The surface this nanobody covers is a set of strands and adjoining loops on an acylphosphatase from Chloroflexota, where exposed hydrophobic side chains lie among charged ones.

Target: MPPKPGETVRVHVWVRGRVQGVGFRAHVEYYARRIGVSGWVRNVGRDMVEAVAQGTRDETQRFIEMVKQGPRASRVDESRIEWEEADGDLVDFSVRKSL

Starting nanobody: DVQLVESGGGSVQAGGSLRLSCAASGKTIRYYLMGWFRQAPGKEREGVAAGFAIFGRTYYADSVKGRFTVSLDNAENTVYLQMNSLKPEDTALYYCAAVPYDSSGGLRLEDYTYWGQGTQVTVSS

Backbone model:
């Protein structure tokens, strides 16, 4: 069954590896805005990046692949992806405070 | 800060089972390595089991593998230790502990920052 046109979906992504101190959050923010998703990205602990994106299925799939690839200086060793209920209040894309 | 409260301890015959709970408050356990430690009379505190839910990491002391299972419930902000096939040598005060996860793993006492008060487990022959 094809997805409904314009359907907003939400994805929650965690990546672990050499993903901090390598421009990862700036990379995600830059490409998230070009893809056109709303959401946020932040560091978690010493070796994780956490991101959320909302958009069409195509947009969120592109977001997932961009996050899993990361910037040239990074190495993504593991990823976890969860699909969640869309949040109508999520606007723009931002970097949030690290955890 | 994270506050940790253990429960579920008690007395049981060898071969029996107990389930320990550790309720956390202050912060979500999702981003923490949650550990179980124990101290028997006259012995040093030792790591038993630990878990980190996001990437499915679990750690077990060799002496408890196959008998004990750690699990985490993010909705209840609680970590559990299911203890099966209990032996008299499992008798100890059991502590819950927490540290923000950093991939260095698992059961080293010195890595943990937050501690509960402990719950007693006594296994009689």
């Amino acid at each position: 069954m094809p997805p409904k046109p314009g359907e907003t979906v939400r994805v929650h992504v965690w990546v672990r590896g050499r993903v901090q101190g390598v421009g990862f959050r700036a990379h995600v923010e830059y490409y998230a805005r070009r893809i056109g998703v709303s959401g946020w990205v932040r560091n978690v602990g010493r070796d994780m990046v956490e991101a959320v994106a909302q958009g069409t299925r195509d947009e969120t799939q592109r977001f997932i692949e961009m996050v899993k690839q990361g910037p040239r200086a990074s190495r993504v060793d593991e990823s976890r992806i969860e699909w969640e209920e869309a949040d109508g209040d999520l606007v723009d894309f931002s970097v949030r405070k690290s955890l | 800060d994270v506050q940790l409260v253990e429960s579920g301890g008690g007395s049981v015959q060898a071969g029996g089972s107990l389930r320990l709970s550790c309720a956390a408050s202050g912060k979500t356990i999702r981003y923490y390595l949650m550990g179980w430690f124990r101290q028997a009379p006259g012995k040093e505190r030792e790591g038993v089991a630990a878990g980190f839910a996001i990437f499915g990491r679990t750690y077990y002391a060799d002496s408890v593998k196959g008998r004990f299972t750690v699990s985490l419930d993010n909705a209840e902000n609680t970590v559990y230790l299911q203890m099966n096939s209990l032996k008299p040598e499992d008798t100890a005060l059991y502590y819950c502990a927490a540290v923000p996860y950093d991939s260095s793993g698992g059961l080293r006492l010195e890595d943990y920052t937050y501690w509960g008060q402990g719950t007693q487990v006594t296994v009689s022959s």

Every structure and effect on binding here comes from computation, and none is measured. Numbering runs sequentially along each chain, with no antibody scheme. Each round changes the template, the best nanobody so far.

In CDR2, F55 lies against the target's W14, R16, M48, E78, S79 and R80. How does F to H at position 55 affect binding? Very negatively, the prediction says. No reliable pose emerges. The smaller, more polar histidine probably covers this broad patch poorly.

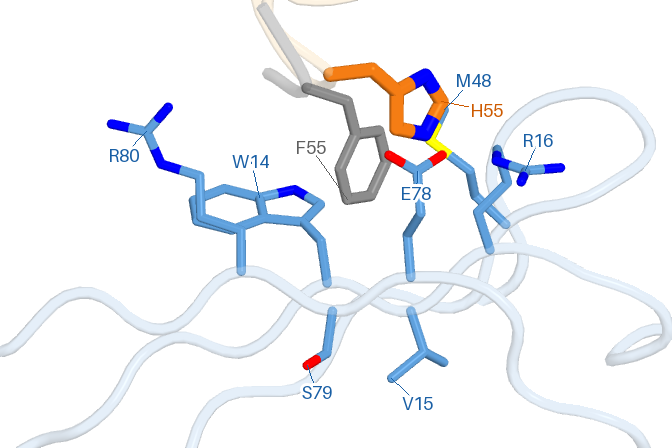
F to H at position 55, laid onto the template's pose near the target's W14, R16 and M48, with the old side chain gray, the new one orange and target residues blue. Here and below, any dashes link polar atoms that lie close in one sampled model; the discussion ignores those that don't recur across predictions.

Next door, I54 touches the target's W14 and makes a backbone hydrogen bond to its R80. Is binding enhanced by I to Y at position 54? No, it is predicted to diminish. The placement becomes uncertain, perhaps because a ring crowds this spot.

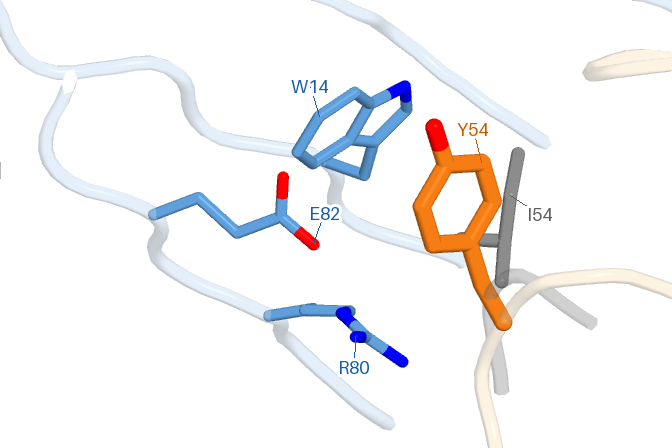
I to Y at position 54, beside the target's W14, R80 and E82.

In CDR1, Y31 hydrogen-bonds to the target's R42 and E50 and rests on its V44, E50 and L99. Does Y to N at position 31 raise affinity? Yes, predicted affinity improves greatly, and this becomes the template. N31 hydrogen-bonds to the target's W14 and E50 while still touching V44 and L99. The binder's R30, Y32 and I54 also gain contacts, suggesting that the compact amide lets the surfaces settle closer.

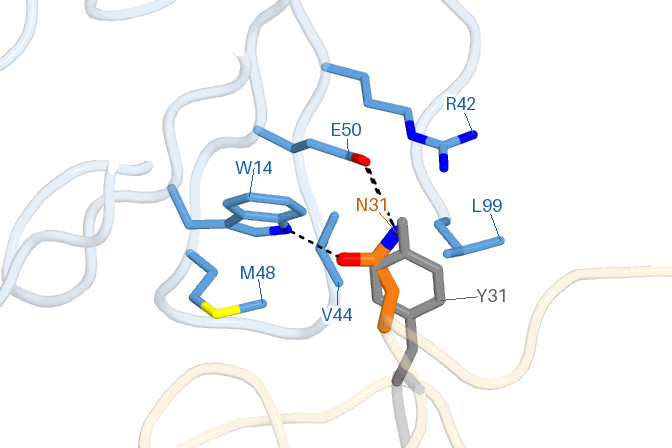
Y to N at position 31, among the target's W14, R42, V44, E50 and L99.

The binder's F52 touches the target's M48, and P100 in CDR3 touches the target's L99. Is affinity gained or lost with F to G at position 52 plus P to T at position 100? Much is lost in the model. G52 has no lasting contact, T100 touches the target's V44 and L99, and the binder's Y32 leaves L99. Uncovering M48 could be costly, but neither change is isolated.

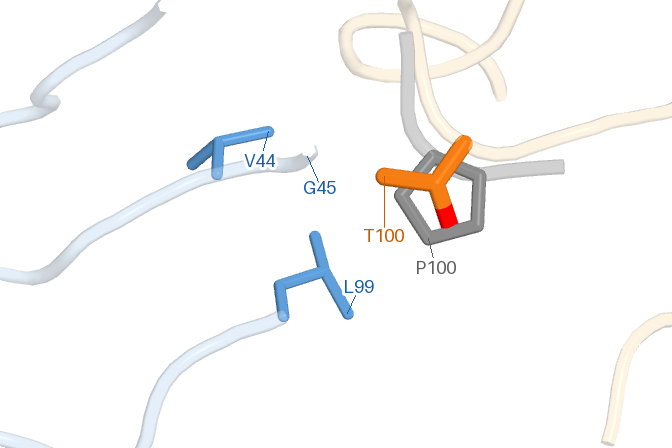
P to T at position 100, near the target's V44, G45 and L99.

The binder's R57 forms a salt bridge with the target's E78 but sits near its positive R16. What comes of R to Y at position 57 together with P to I at position 100, the L99 contact? A predicted reduction in binding. Y57 hydrogen-bonds to both R16 and E78, I100 touches the target's V44 and L99, and the binder's Y32 loses L99. This round alone cannot separate the two effects.

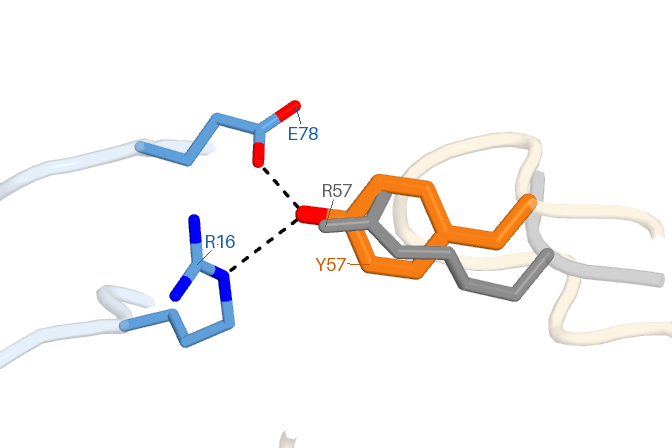
R to Y at position 57, beside the target's R16 and E78.

Return to the binder's F55 and its broad patch around the target's W14. What is the impact of F to Y at position 55? Strongly negative, most likely, with no dependable pose. Tyrosine adds only a hydroxyl, so together with histidine it suggests that this site wants a wholly nonpolar ring.

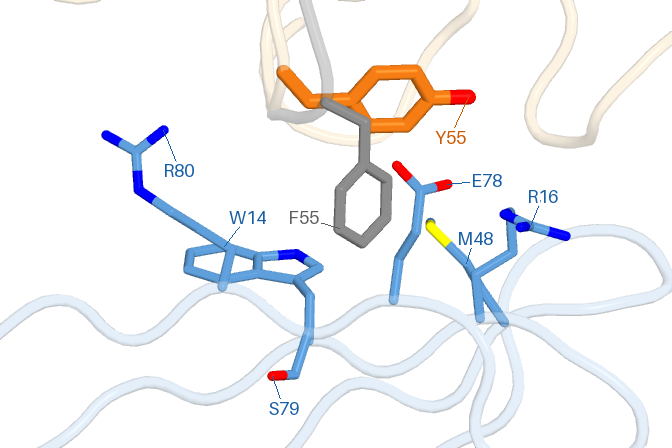
F to Y at position 55, laid onto the template's pose near the target's W14, R16, M48 and E78.

In CDR3, Y101 leans on the target's M48. Does Y to I at position 101 enhance binding? No, predicted binding falls sharply, and the pose is uncertain. A branched chain may not replace the flat ring against methionine, or may support the loop differently.

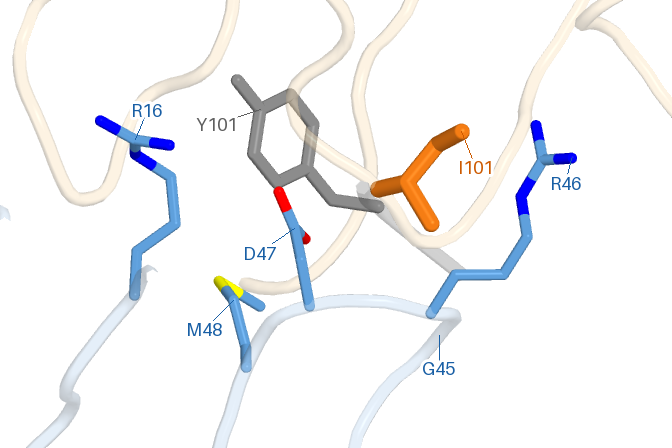
Y to I at position 101, near the target's R16, R46 and M48.

The template still has P100 against the target's L99. Is P to Y at position 100 a gain in affinity? No, computed affinity drops steeply. With no trustworthy pose, excess bulk is only a plausible explanation.

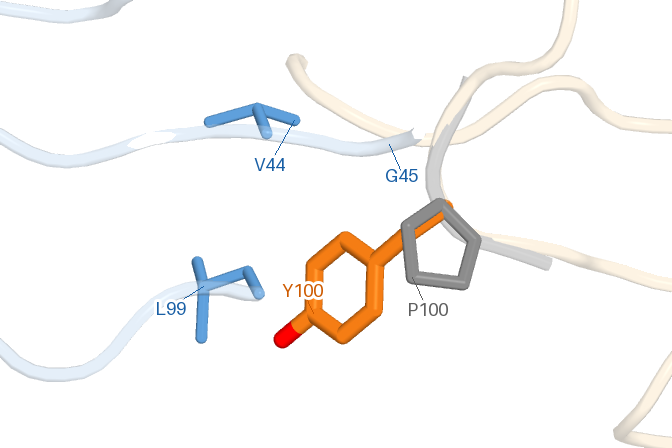
P to Y at position 100, near the target's V44, G45 and L99.

At that same L99 contact, does P to F at position 100 gain or lose affinity? It is predicted to lose a great deal, again without a settled pose. Omitting the hydroxyl does not help, which points toward the ring itself.

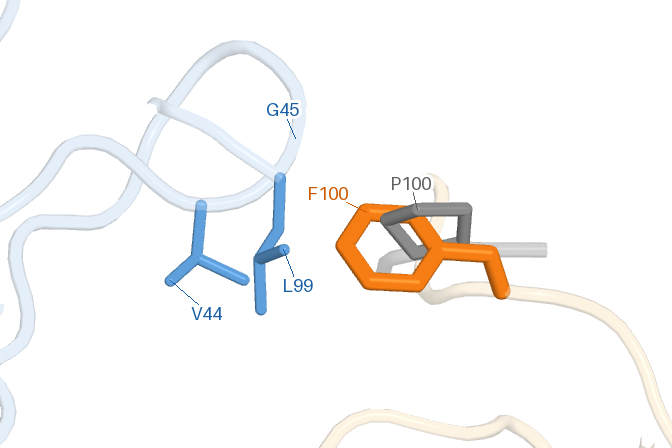
P to F at position 100, near the target's V44, G45 and L99.

The binder's R30 touches the target's W14 and pairs with its E82 and E84, while the binder's G105 has no stable contact. What follows from R to K at position 30 plus G to V at position 105? A predicted improvement, and both enter the template. K30 keeps W14 and E82, and V105 stays off the target. The binder's D102 gains a hydrogen bond to the backbone of the target's R46, and the binder's R108 no longer sits near that like charge. CDR3 may be better seated, though neither change can claim the credit.

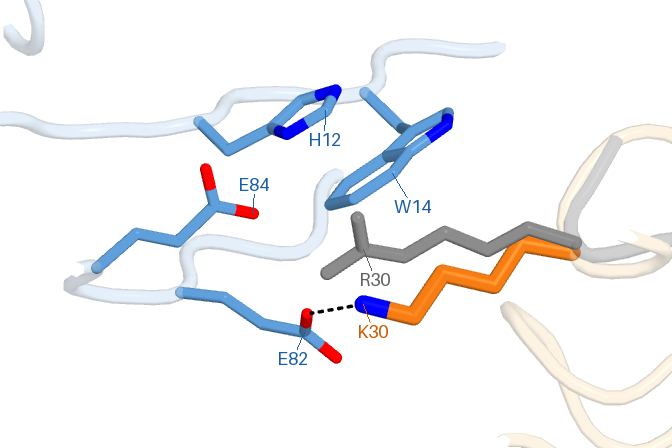
R to K at position 30, near the target's W14, E82 and E84.

Besides that hydrogen bond, D102 rests on the target's G45 and R46, near its negative D47. The binder's A53 makes no lasting contact. How do A to K at position 53 and D to K at position 102 affect binding? Very negatively, in the model. K53 finds no partner, and K102 only grazes R46. Repulsion from that arginine is plausible, but K53 may contribute too.

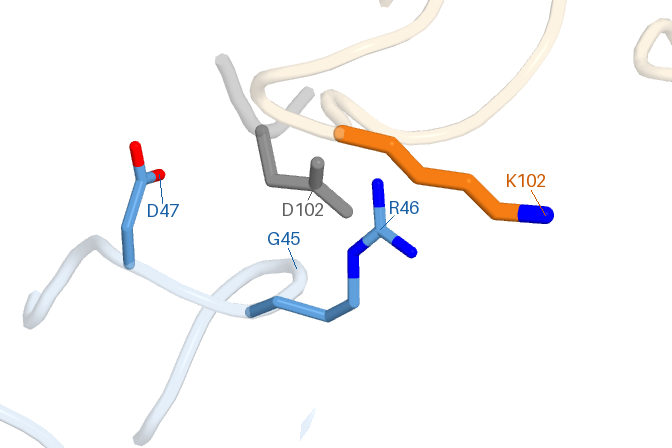
D to K at position 102, beside the target's G45, R46 and D47.

The binder's P100 still meets the target's L99, and G106 has no regular contact. Is binding enhanced by P to F at position 100 with G to S at position 106? No, it is predicted to weaken greatly. F100 touches the target's V44 and L99, and S106 makes no steady contact. The binder's N31 and Y32 both lose L99, and D102 loses its hydrogen bond. The ring may displace its neighbors, though serine's part is unknown.

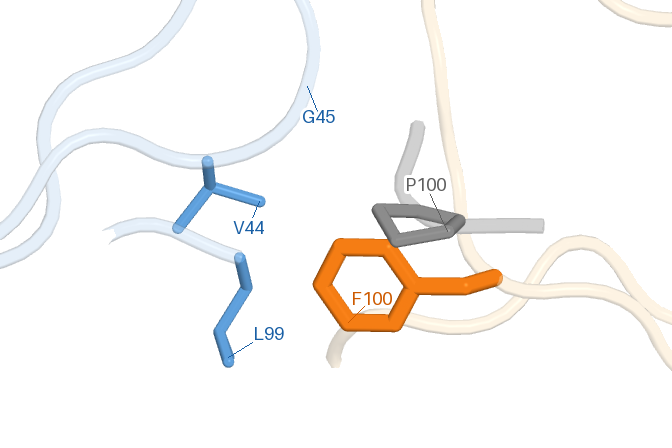
P to F at position 100, shown with the target's V44, G45 and L99.

R57 still pairs with the target's E78, near R16. Does R to Y at position 57, on its own, raise affinity? No, it reduces predicted affinity. Y57 hydrogen-bonds to both residues, which apparently does not repay the lost salt bridge or the fitting of a large ring.

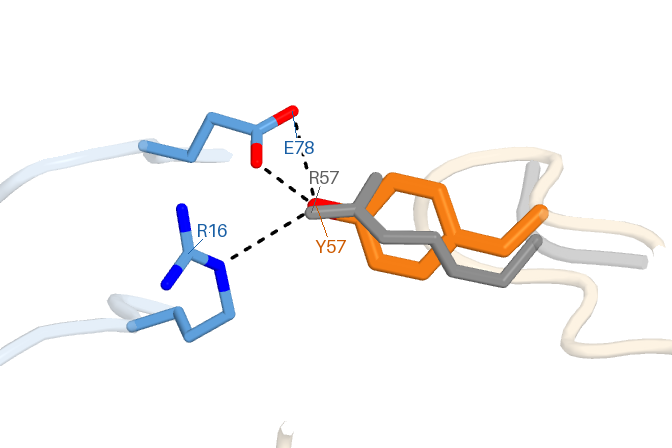
R to Y at position 57, shown with the target's R16 and E78.

Facing the same two target residues, does R to H at position 57 gain or lose affinity? Neither, as predicted affinity is about conserved, and the template keeps arginine. H57 hydrogen-bonds to E78. The binder's Y101 gains the target's R16, while D102 loses its hydrogen bond. The salt bridge seems replaceable, perhaps when a smaller polar ring also eases the repulsion.

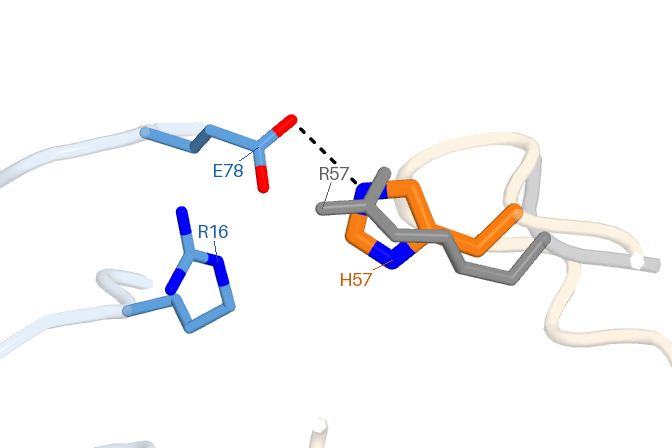
R to H at position 57, beside the target's R16 and E78.

The binder's I54 now touches the target's W14 and R80, and S103 hydrogen-bonds to the target's D47 through side chain and backbone. What results from I to L at position 54 plus S to N at position 103? A reduction in modelled binding. L54 keeps W14 but trades packing on R80 for a backbone hydrogen bond. N103 touches the target's R16 and keeps only the backbone bond to D47. The binder's K27 gains the target's L99, but F55 loses W14 and D102 its hydrogen bond. Either change could be disturbing the fit.

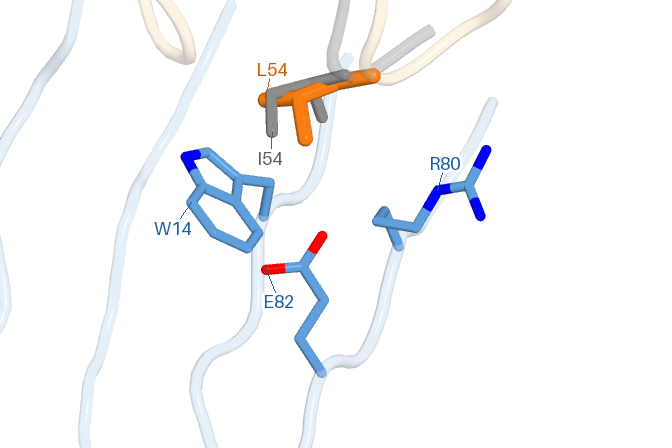
I to L at position 54, near the target's W14, R80 and E82.

With P100 still on the target's L99, what is the impact of P to I at position 100 alone? Positive, most likely, and it joins the template. I100 spans the target's V44 and L99. The binder's Y32 loses L99, but D102 no longer sits close to the target's negative D47. Threonine and phenylalanine also reach V44, so isoleucine's advantage probably lies in being nonpolar and moderately sized. The earlier loss with Y57 now looks due to the tyrosine.

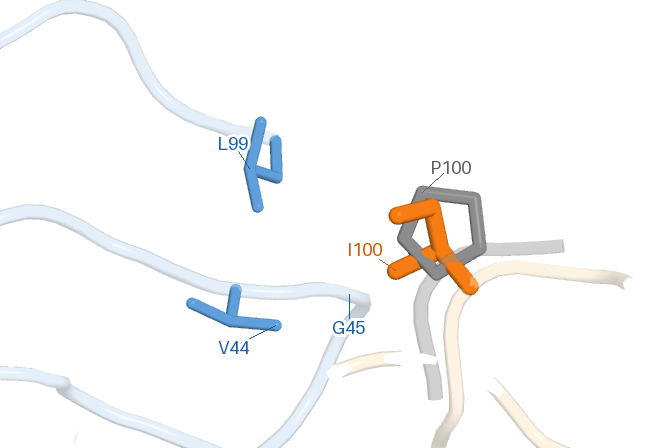
P to I at position 100, beside the target's V44, G45 and L99.

The best design carries K30, N31, V105 and I100. It has a confidently modelled interface and is predicted to bind far better than the starting nanobody.

Final nanobody: DVQLVESGGGSVQAGGSLRLSCAASGKTIKNYLMGWFRQAPGKEREGVAAGFAIFGRTYYADSVKGRFTVSLDNAENTVYLQMNSLKPEDTALYYCAAVIYDSSVGLRLEDYTYWGQGTQVTVSS

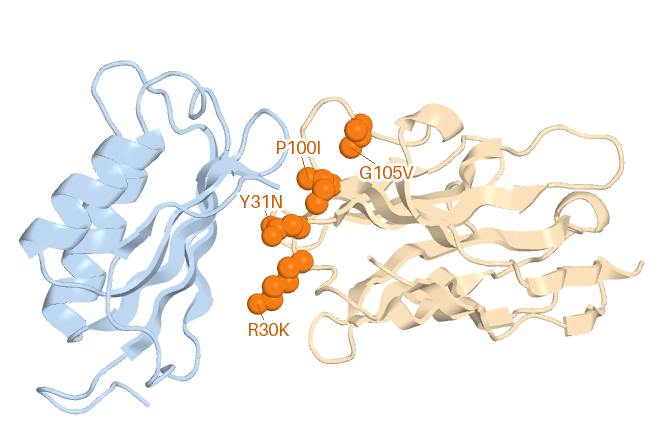
The whole final complex, with the target pale blue, the binder pale orange and side chains that differ from the start as orange spheres.

For this target, the predictions favor a nonpolar center: binder F55 and I54 around the target's W14 and R80, and aromatic F52 and Y101 against its M48. They favor a small amide at position 31 for the target's W14 and E50, and a branched aliphatic chain at 100 for its V44 and L99. Around the edge, they support a positive residue at 30 for the target's E82 and E84, arginine or histidine at 57 for E78, aspartate at 102 for R46, and serine at 103 for D47, although the evidence for 30, 52, 102 and 103 comes from paired changes. They argue against polar rings at 55, tyrosine at 54 or 57, isoleucine at 101 and aromatic bulk at 100.